Student: The target is bacterial SsrA-binding protein, with this sequence: MRIINKKARFDYKLFDRFEAGIVLVGEDVKVLKALRNLSGSHAKILSGEVFLISPMFTKAKKLLLHKSEIVSVATKMKQKGLTLVPLSVYTKGRIFKVGLAFGKAKRKFEKREAIKKRDLEKETRLR

The starting design is a 65-residue minibinder: QTYAESIYDAYQEAKAKAKDEESLKKLEEAYNRMVANGYDDGLFSEFIDAMEEAMPEEEFIELMQ

Backbone model:
Amino acid sequence: MRIINKKARFDYKLFDRFEAGIVLVGEDVKVLKALRNLSGSHAKILSGEVFLISPMFTKAKKLLLHKSEIVSVATKMKQKGLTLVPLSVYTKGRIFKVGLAFGKAKRKFEKREAIKKRDLEKETRLR
Amino acid sequence: QTYAESIYDAYQEAKAKAKDEESLKKLEEAYNRMVANGYDDGLFSEFIDAMEEAMPEEEFIELMQ
Repeated sequence: MRIINKKARFDYKLFDRFEAGIVLVGEDVKVLKALRNLSGSHAKILSGEVFLISPMFTKAKKLLLHKSEIVSVATKMKQKGLTLVPLSVYTKGRIFKVGLAFGKAKRKFEKREAIKKRDLEKETRLR
Repeated sequence: QTYAESIYDAYQEAKAKAKDEESLKKLEEAYNRMVANGYDDGLFSEFIDAMEEAMPEEEFIELMQ
């Protein structure tokens, strides 16, 4: 089983990929198999732990990482202004894994058309 | 690399890997519609679905990671 984040590679420049363990119950697995998409999910550090937060789960899911890994992740996020992006959830033997990467948000000027609207506004203000 | 540039690159790769002419045509229509409407979220989702439908499953998964 492998479920991917279908938006992450477009929203972010991604690098330094790694994986973490996750504990899911039968209800969570059922939802993952039905939706087959992780878009809208994100990862946060709360009280020294890393959590996967997703609209598909009723509560945040703690990720299983060694303490030294959590410290390293937190340091890189803070020092470089990076976010932690969940890329996939998959099975490895009898356990679930989450693929993660560090991400930097991409500029979306063309998506919002804000630059084009400013150009049209300049044209409308023409004397 | 901008958001629009990364989408264009993915679009070109999906076109190169398209299984047949019908799925390629649908992919092209979905891309053009999305771009013409400023990457509207709904049309973006349709574009992603069109890529997934056009490509072999393993190629799509590799592209989207």

How does it sit on the target?

Tutor: All structures and binding effects here are computed predictions, not measurements. The binder's Y3, I7 and A10 in helix 1, F44 and I48 in helix 3, and M64 in helix 4 surround target F10. Binder E52 forms a salt bridge with target K6, while binder S6, L63 and Q65 make hydrogen bonds to target lysine or arginine residues. Each step edits the baseline, the best design so far.

Student: Step 1 is F44I, replacing a ring that rests against target K7 and F10. What happens?

Tutor: The modelled interface improves, and this becomes the baseline. I44 only grazes target K108, but the pose shifts: binder S45 and I48 reach target K7, and binder M51 meets target F10, while binder M64 leaves target I4. The gain probably comes from this resettling.

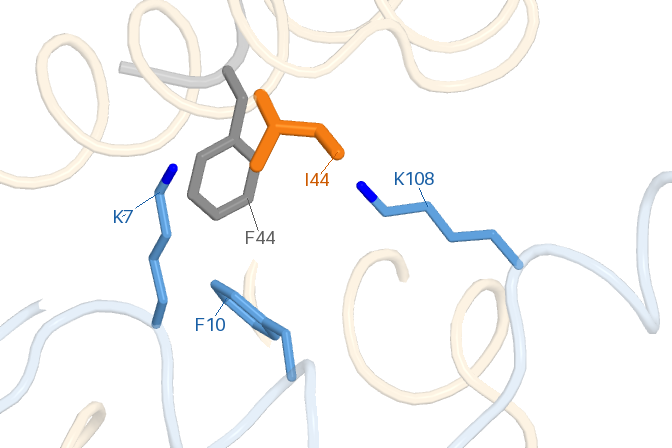
F44I with target K7, F10 and K108, showing the old side chain in gray, the new in orange and target residues in blue. Here and below, any dashes link polar atoms that lie close in one sampled model; the text goes by what most predictions agree on, which may be fewer bonds.

Student: Step 2, I44A, shortens the side chain that grazes target K108. How does it fare?

Tutor: It ranks lower, so I44 stays. Alanine makes no lasting contact. Helix 1 gains contacts with target R107 and F109, but links elsewhere to target K111, R36 and R2 disappear. Some bulk at position 44 may help set the binder's orientation.

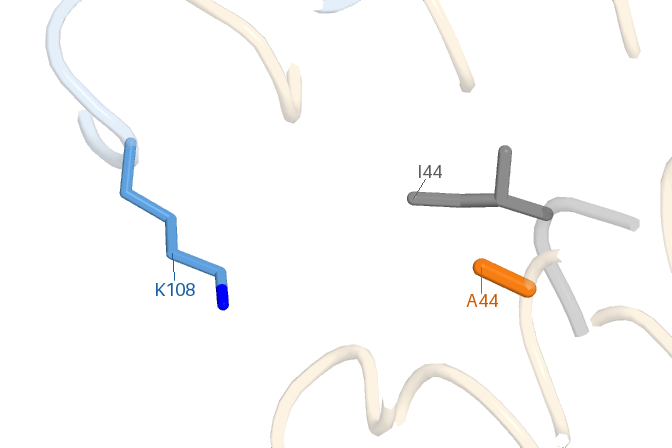
I44A beside target K108.

Student: Step 3 is E52Q, at the helix 3 salt bridge to target K6. What is the effect?

Tutor: It is predicted to be harmless but no advance, so E52 stays. Glutamine hydrogen-bonds to the same lysine, suggesting that a neutral polar partner of similar length can stand in for the charge.

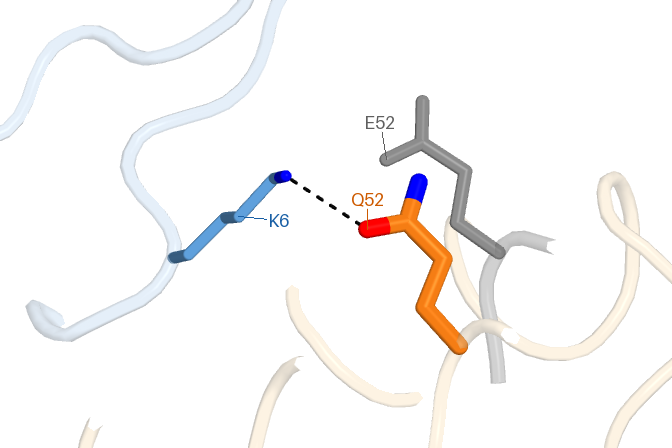
E52Q beside target K6.

Student: Step 4 pairs Y39Q with L63W. Binder Y39, in a loop, lies against target K111, and binder L63 makes a backbone hydrogen bond to target R9. What follows?

Tutor: The modelled interface deteriorates sharply, and both edits are dropped. No reliable pose emerges. Losing the tyrosine's packing or crowding helix 4 with tryptophan could be responsible, but the effects cannot be separated.

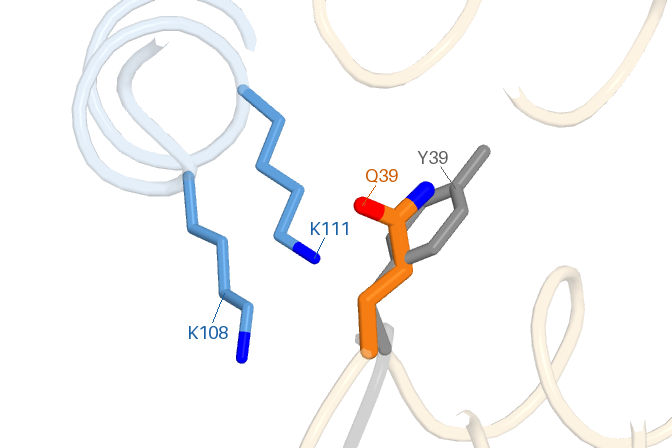
Y39Q overlaid on the baseline pose, with target K108 and K111.

Student: Step 5 combines A4E in helix 1 with P56D in a loop. Neither old residue touches the target steadily. How does the pair rank?

Tutor: Higher, and both edits enter the baseline. E4 packs against target K108 and F109 and hydrogen-bonds to the latter's backbone, while D56 finds no steady partner. The pose shifts, giving binder Y3 a backbone hydrogen bond with target R107 and costing the contacts of binder Y39 and S45. Glutamate plausibly suits this basic stretch, offering carbons for packing and an acceptor at its tip, though neither edit is tested alone.

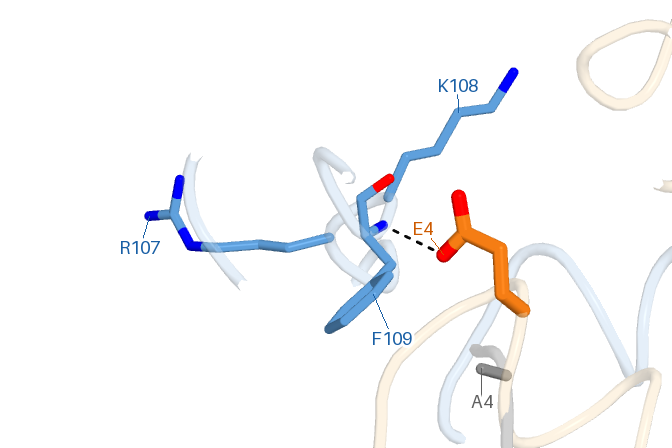
A4E with target R107, K108 and F109.

Student: Step 6 brings E4D and M51W. The glutamate holds target K108 and F109, and the helix 3 methionine touches target F10. What is predicted?

Tutor: The pair is expected to reduce affinity greatly, so the baseline stands. The binder cannot be placed with confidence. Aspartate may be too short to reach the target backbone, or tryptophan too large for its space.

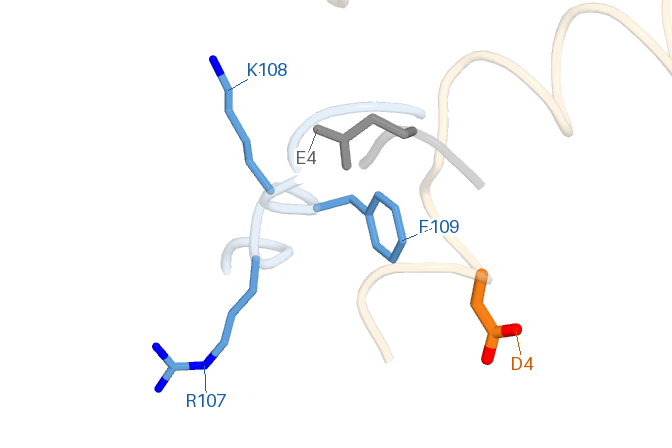
E4D overlaid on the baseline pose, with target R107, K108 and F109.

Student: Step 7 is E52Y, again where the binder pairs with target K6. How does tyrosine do?

Tutor: It ranks far lower and is discarded, with no dependable pose. Since glutamine is tolerated earlier, the bulky, rigid ring is a likelier cause than the lost charge.

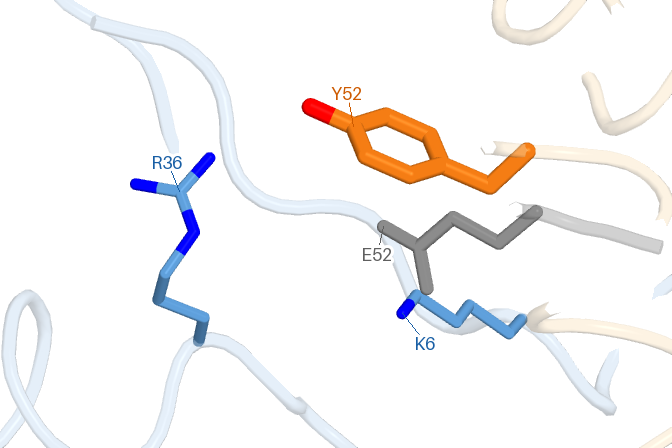
E52Y with target K6 and R36.

Student: Step 8 makes Y3H and I7Y. Both old residues touch target F10, and binder Y3 also contacts target K108 and the backbone of target R107. What results?

Tutor: Together they are predicted to be very harmful, and neither is kept. H3 retains target K108 and hydrogen-bonds to target D11, but loses target F10 and R107. Y7 still touches target F10, and binder M64 regains target I4. The lost tyrosine contacts may matter, as may the extra bulk at position 7.

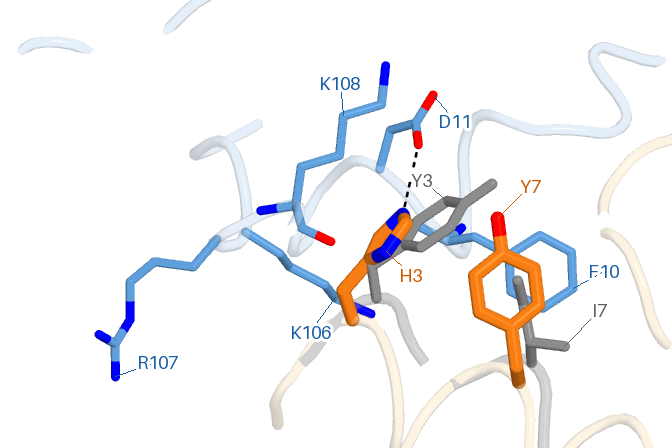
Y3H and I7Y with target F10, D11, R107 and K108.

Student: Step 9 combines I44F and Q65V. Binder I44 now brushes target K7, and the terminal glutamine hydrogen-bonds to target R2. What do they do?

Tutor: They are predicted to boost binding, and both are carried forward. F44 packs against target K7 and F10. V65 settles on target I4 and L87, with a backbone hydrogen bond to target R17. Binder F60 and M64 also reach target I4, and binder I61 meets target R2, although binder I48 leaves target K7 and binder M51 leaves target F10. Covering the target's nonpolar strand residues may explain the gain, given that isoleucine outranks phenylalanine in step 1, but neither edit is isolated here.

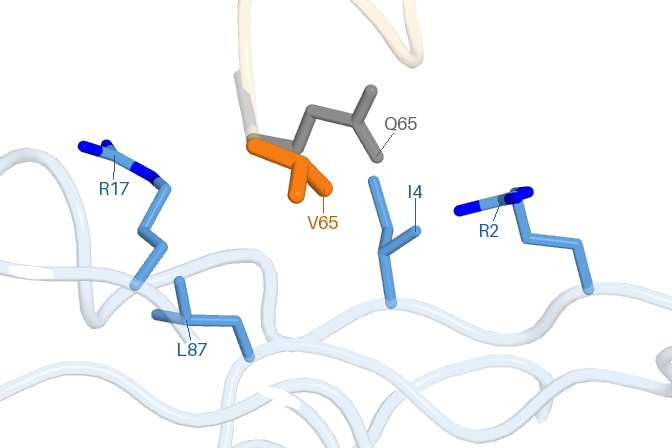
Q65V with target R2, I4, R17 and L87.

Student: Step 10, A10L, enlarges a helix 1 residue lying against target F10. How does the interface respond?

Tutor: The modelled interface deteriorates badly, so alanine stays. No trustworthy pose remains. The space beside the target's ring probably fits a methyl group and little more.

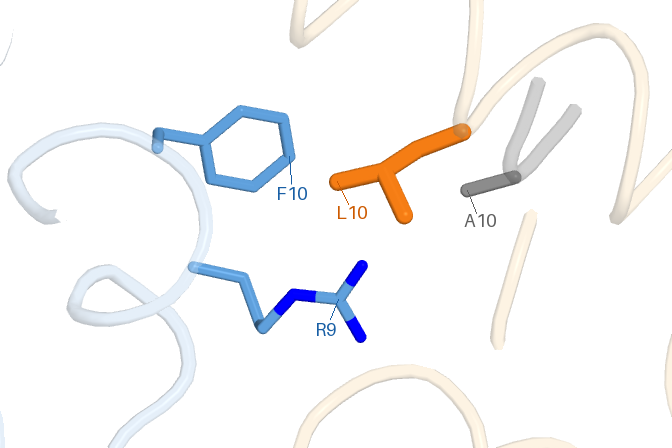
A10L with target R9 and F10.

Student: Step 11 joins Y3H with E4R. Between them, the old residues contact target F10, R107, K108 and F109. Where does this rank?

Tutor: Far lower, leaving the baseline unchanged. With the placement uncertain, no new contacts can be read. Arginine may be repelled by this basic stretch, but the histidine could also account for the drop.

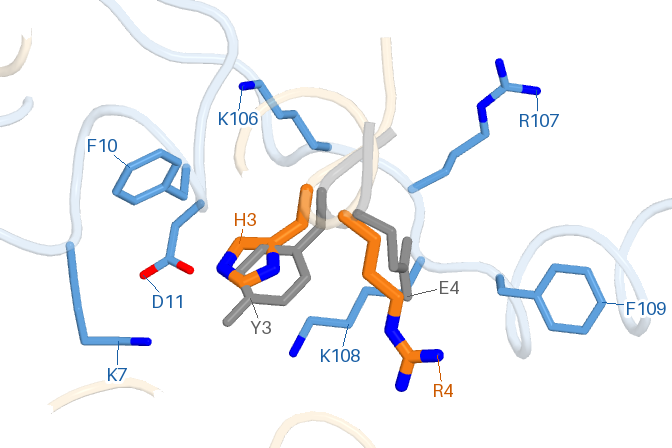
Y3H and E4R overlaid on the baseline pose, with target F10, R107, K108 and F109.

Student: Step 12 is L63M in helix 4, where the binder's backbone hydrogen-bonds to target R9. What is the outcome?

Tutor: It ranks about the same, and leucine is retained. Methionine makes the same bond, as one would expect when the contact runs through the main chain.

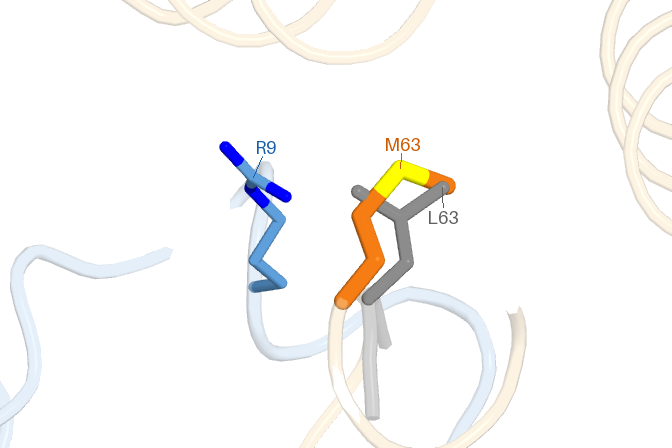
L63M beside target R9.

Student: Step 13, F60L, changes a helix 4 ring that rests on target I4. What then?

Tutor: This is predicted to diminish binding severely, so F60 stays. The variant has no convincing pose. Leucine is also hydrophobic, so the ring's size or shape seems to matter, perhaps for bracing helix 4 as well as for touching the target.

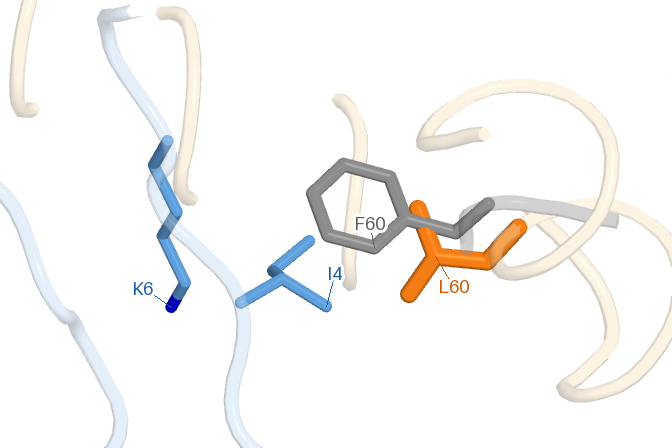
F60L overlaid on the baseline pose, with target I4 and K6.

Student: Step 14 introduces F44Y and M64E. The phenylalanine contacts target K7 and F10, and the methionine target I4, K6 and F10. How do they fare?

Tutor: The pair is predicted to be highly harmful and is set aside. No pose is well supported. Either a buried glutamate or a hydroxyl without a partner could be costly amid this nonpolar packing.

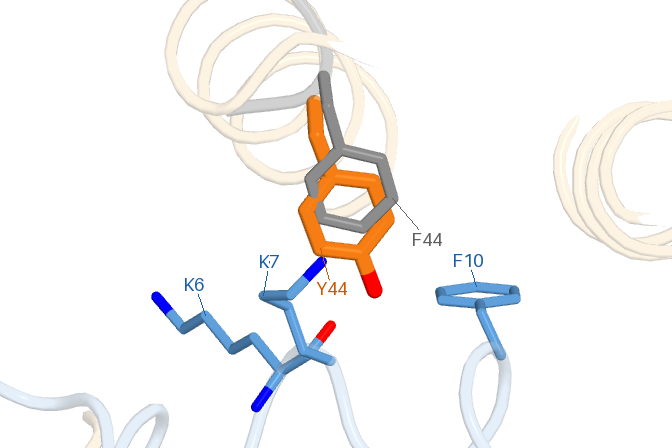
F44Y overlaid on the baseline pose, with target K6, K7 and F10.

Student: Step 15 is F44V with I48M. Both old residues touch target F10, the first also target K7 and the second target K6. What happens?

Tutor: The design ranks lower, and neither edit is adopted. V44 has no steady contact, while M48 spans target K6, K7 and F10, and binder M51 returns to target F10. These additions may not make up for the missing ring, though either edit could contribute.

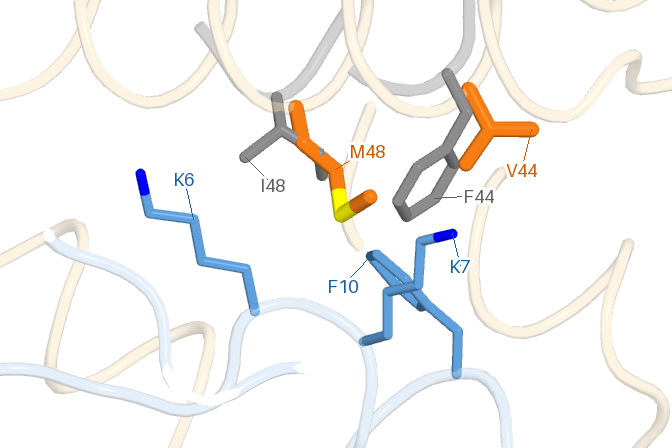
I48M and F44V with target K6, K7 and F10.

Student: Step 16 is F44L alone, replacing that same ring against target K7 and F10. How does leucine compare?

Tutor: Expected affinity is essentially unchanged, and F44 stays. L44 keeps only target K7. Binder M51 picks up target F10 and binder D41 forms a salt bridge with target K7, while binder M64 loses target I4. Neighbours apparently compensate, so this position need not be aromatic.

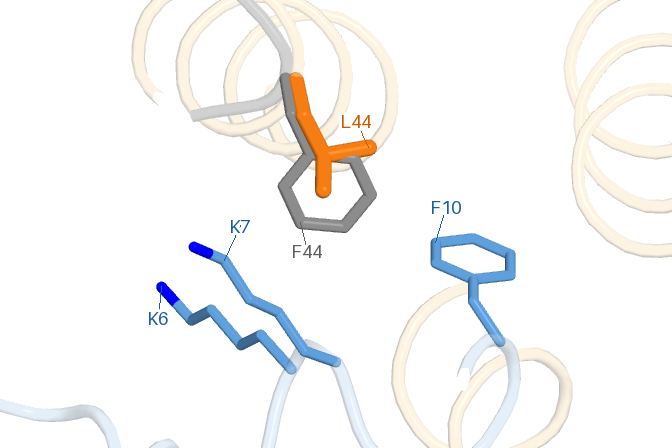
F44L with target K6, K7 and F10.

Student: Step 17 couples Y3H with E52W. The tyrosine contacts target F10, R107 and K108, and the glutamate pairs with target K6. What is the prediction?

Tutor: A steep deterioration of the modelled interface, so the baseline holds. The binder's position is unresolved. Tryptophan may share tyrosine's difficulty at position 52, but every variant carrying Y3H also ranks far lower, so the cause remains open.

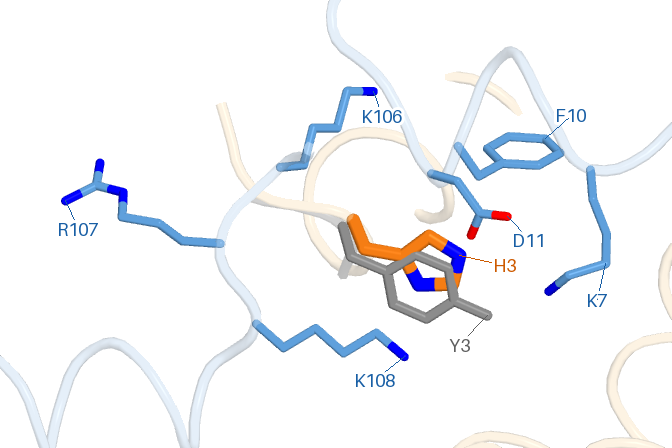
Y3H overlaid on the baseline pose, with target F10, D11, R107 and K108.

Student: Step 18 is E5N, at a helix 1 position without a steady target contact. What does it do?

Tutor: It is predicted to be neutral, and E5 stays. Asparagine finds no lasting partner either, which probably explains the indifference.

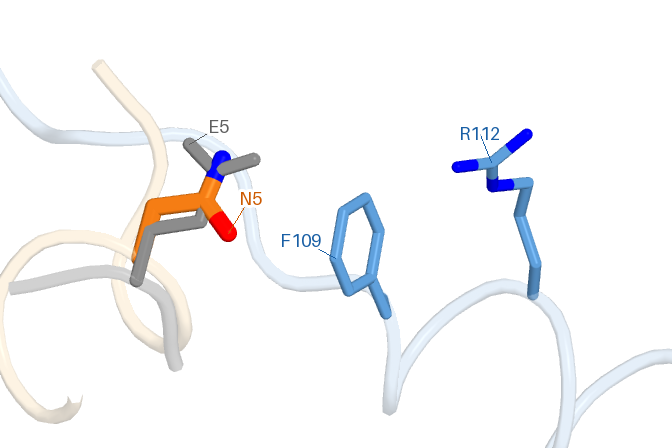
E5N with target F109 and R112.

Student: Which design is best overall?

Tutor: The baseline from step 9, which ranks far higher than the start and has a confidently predicted interface. It carries A4E, P56D and Q65V, with position 44 back to phenylalanine.

Its sequence is: QTYEESIYDAYQEAKAKAKDEESLKKLEEAYNRMVANGYDDGLFSEFIDAMEEAMDEEEFIELMV

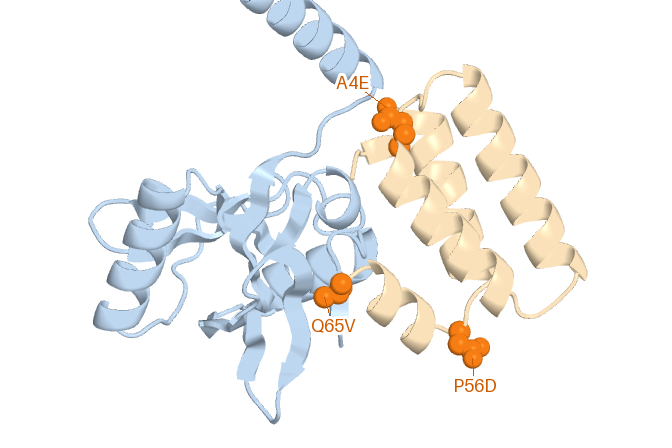
The final complex, with the target pale blue, the binder pale orange, and the A4E, P56D and Q65V side chains as orange spheres.

Student: What does this target want from a binder?

Tutor: The predictions favor a snug, mostly nonpolar cradle around target F10, built from binder Y3, I7, A10, F44, I48 and M64. Binder position 10 should stay small, while position 44 suits a sizeable hydrophobic residue: phenylalanine, leucine or isoleucine, depending on its surroundings. They also favor covering target I4 and L87 with the nonpolar group of binder F60, M64 and V65, keeping the ring at position 60.

Along the target's basic edges, they favor polar partners: binder E4 reaching target K108 and F109, binder S6 at target K106, and glutamate or glutamine at binder position 52 facing target K6. Binder positions 5 and 63 tolerate the modest edits tried.

The clearest things to avoid in the binder are leucine at 10 or 60, tyrosine at 52 and alanine at 44. Histidine at 3, a shorter or positive residue at 4, a charge at 64 and large rings at 7, 51 or 63 are also suspect, although those predictions come only from paired edits.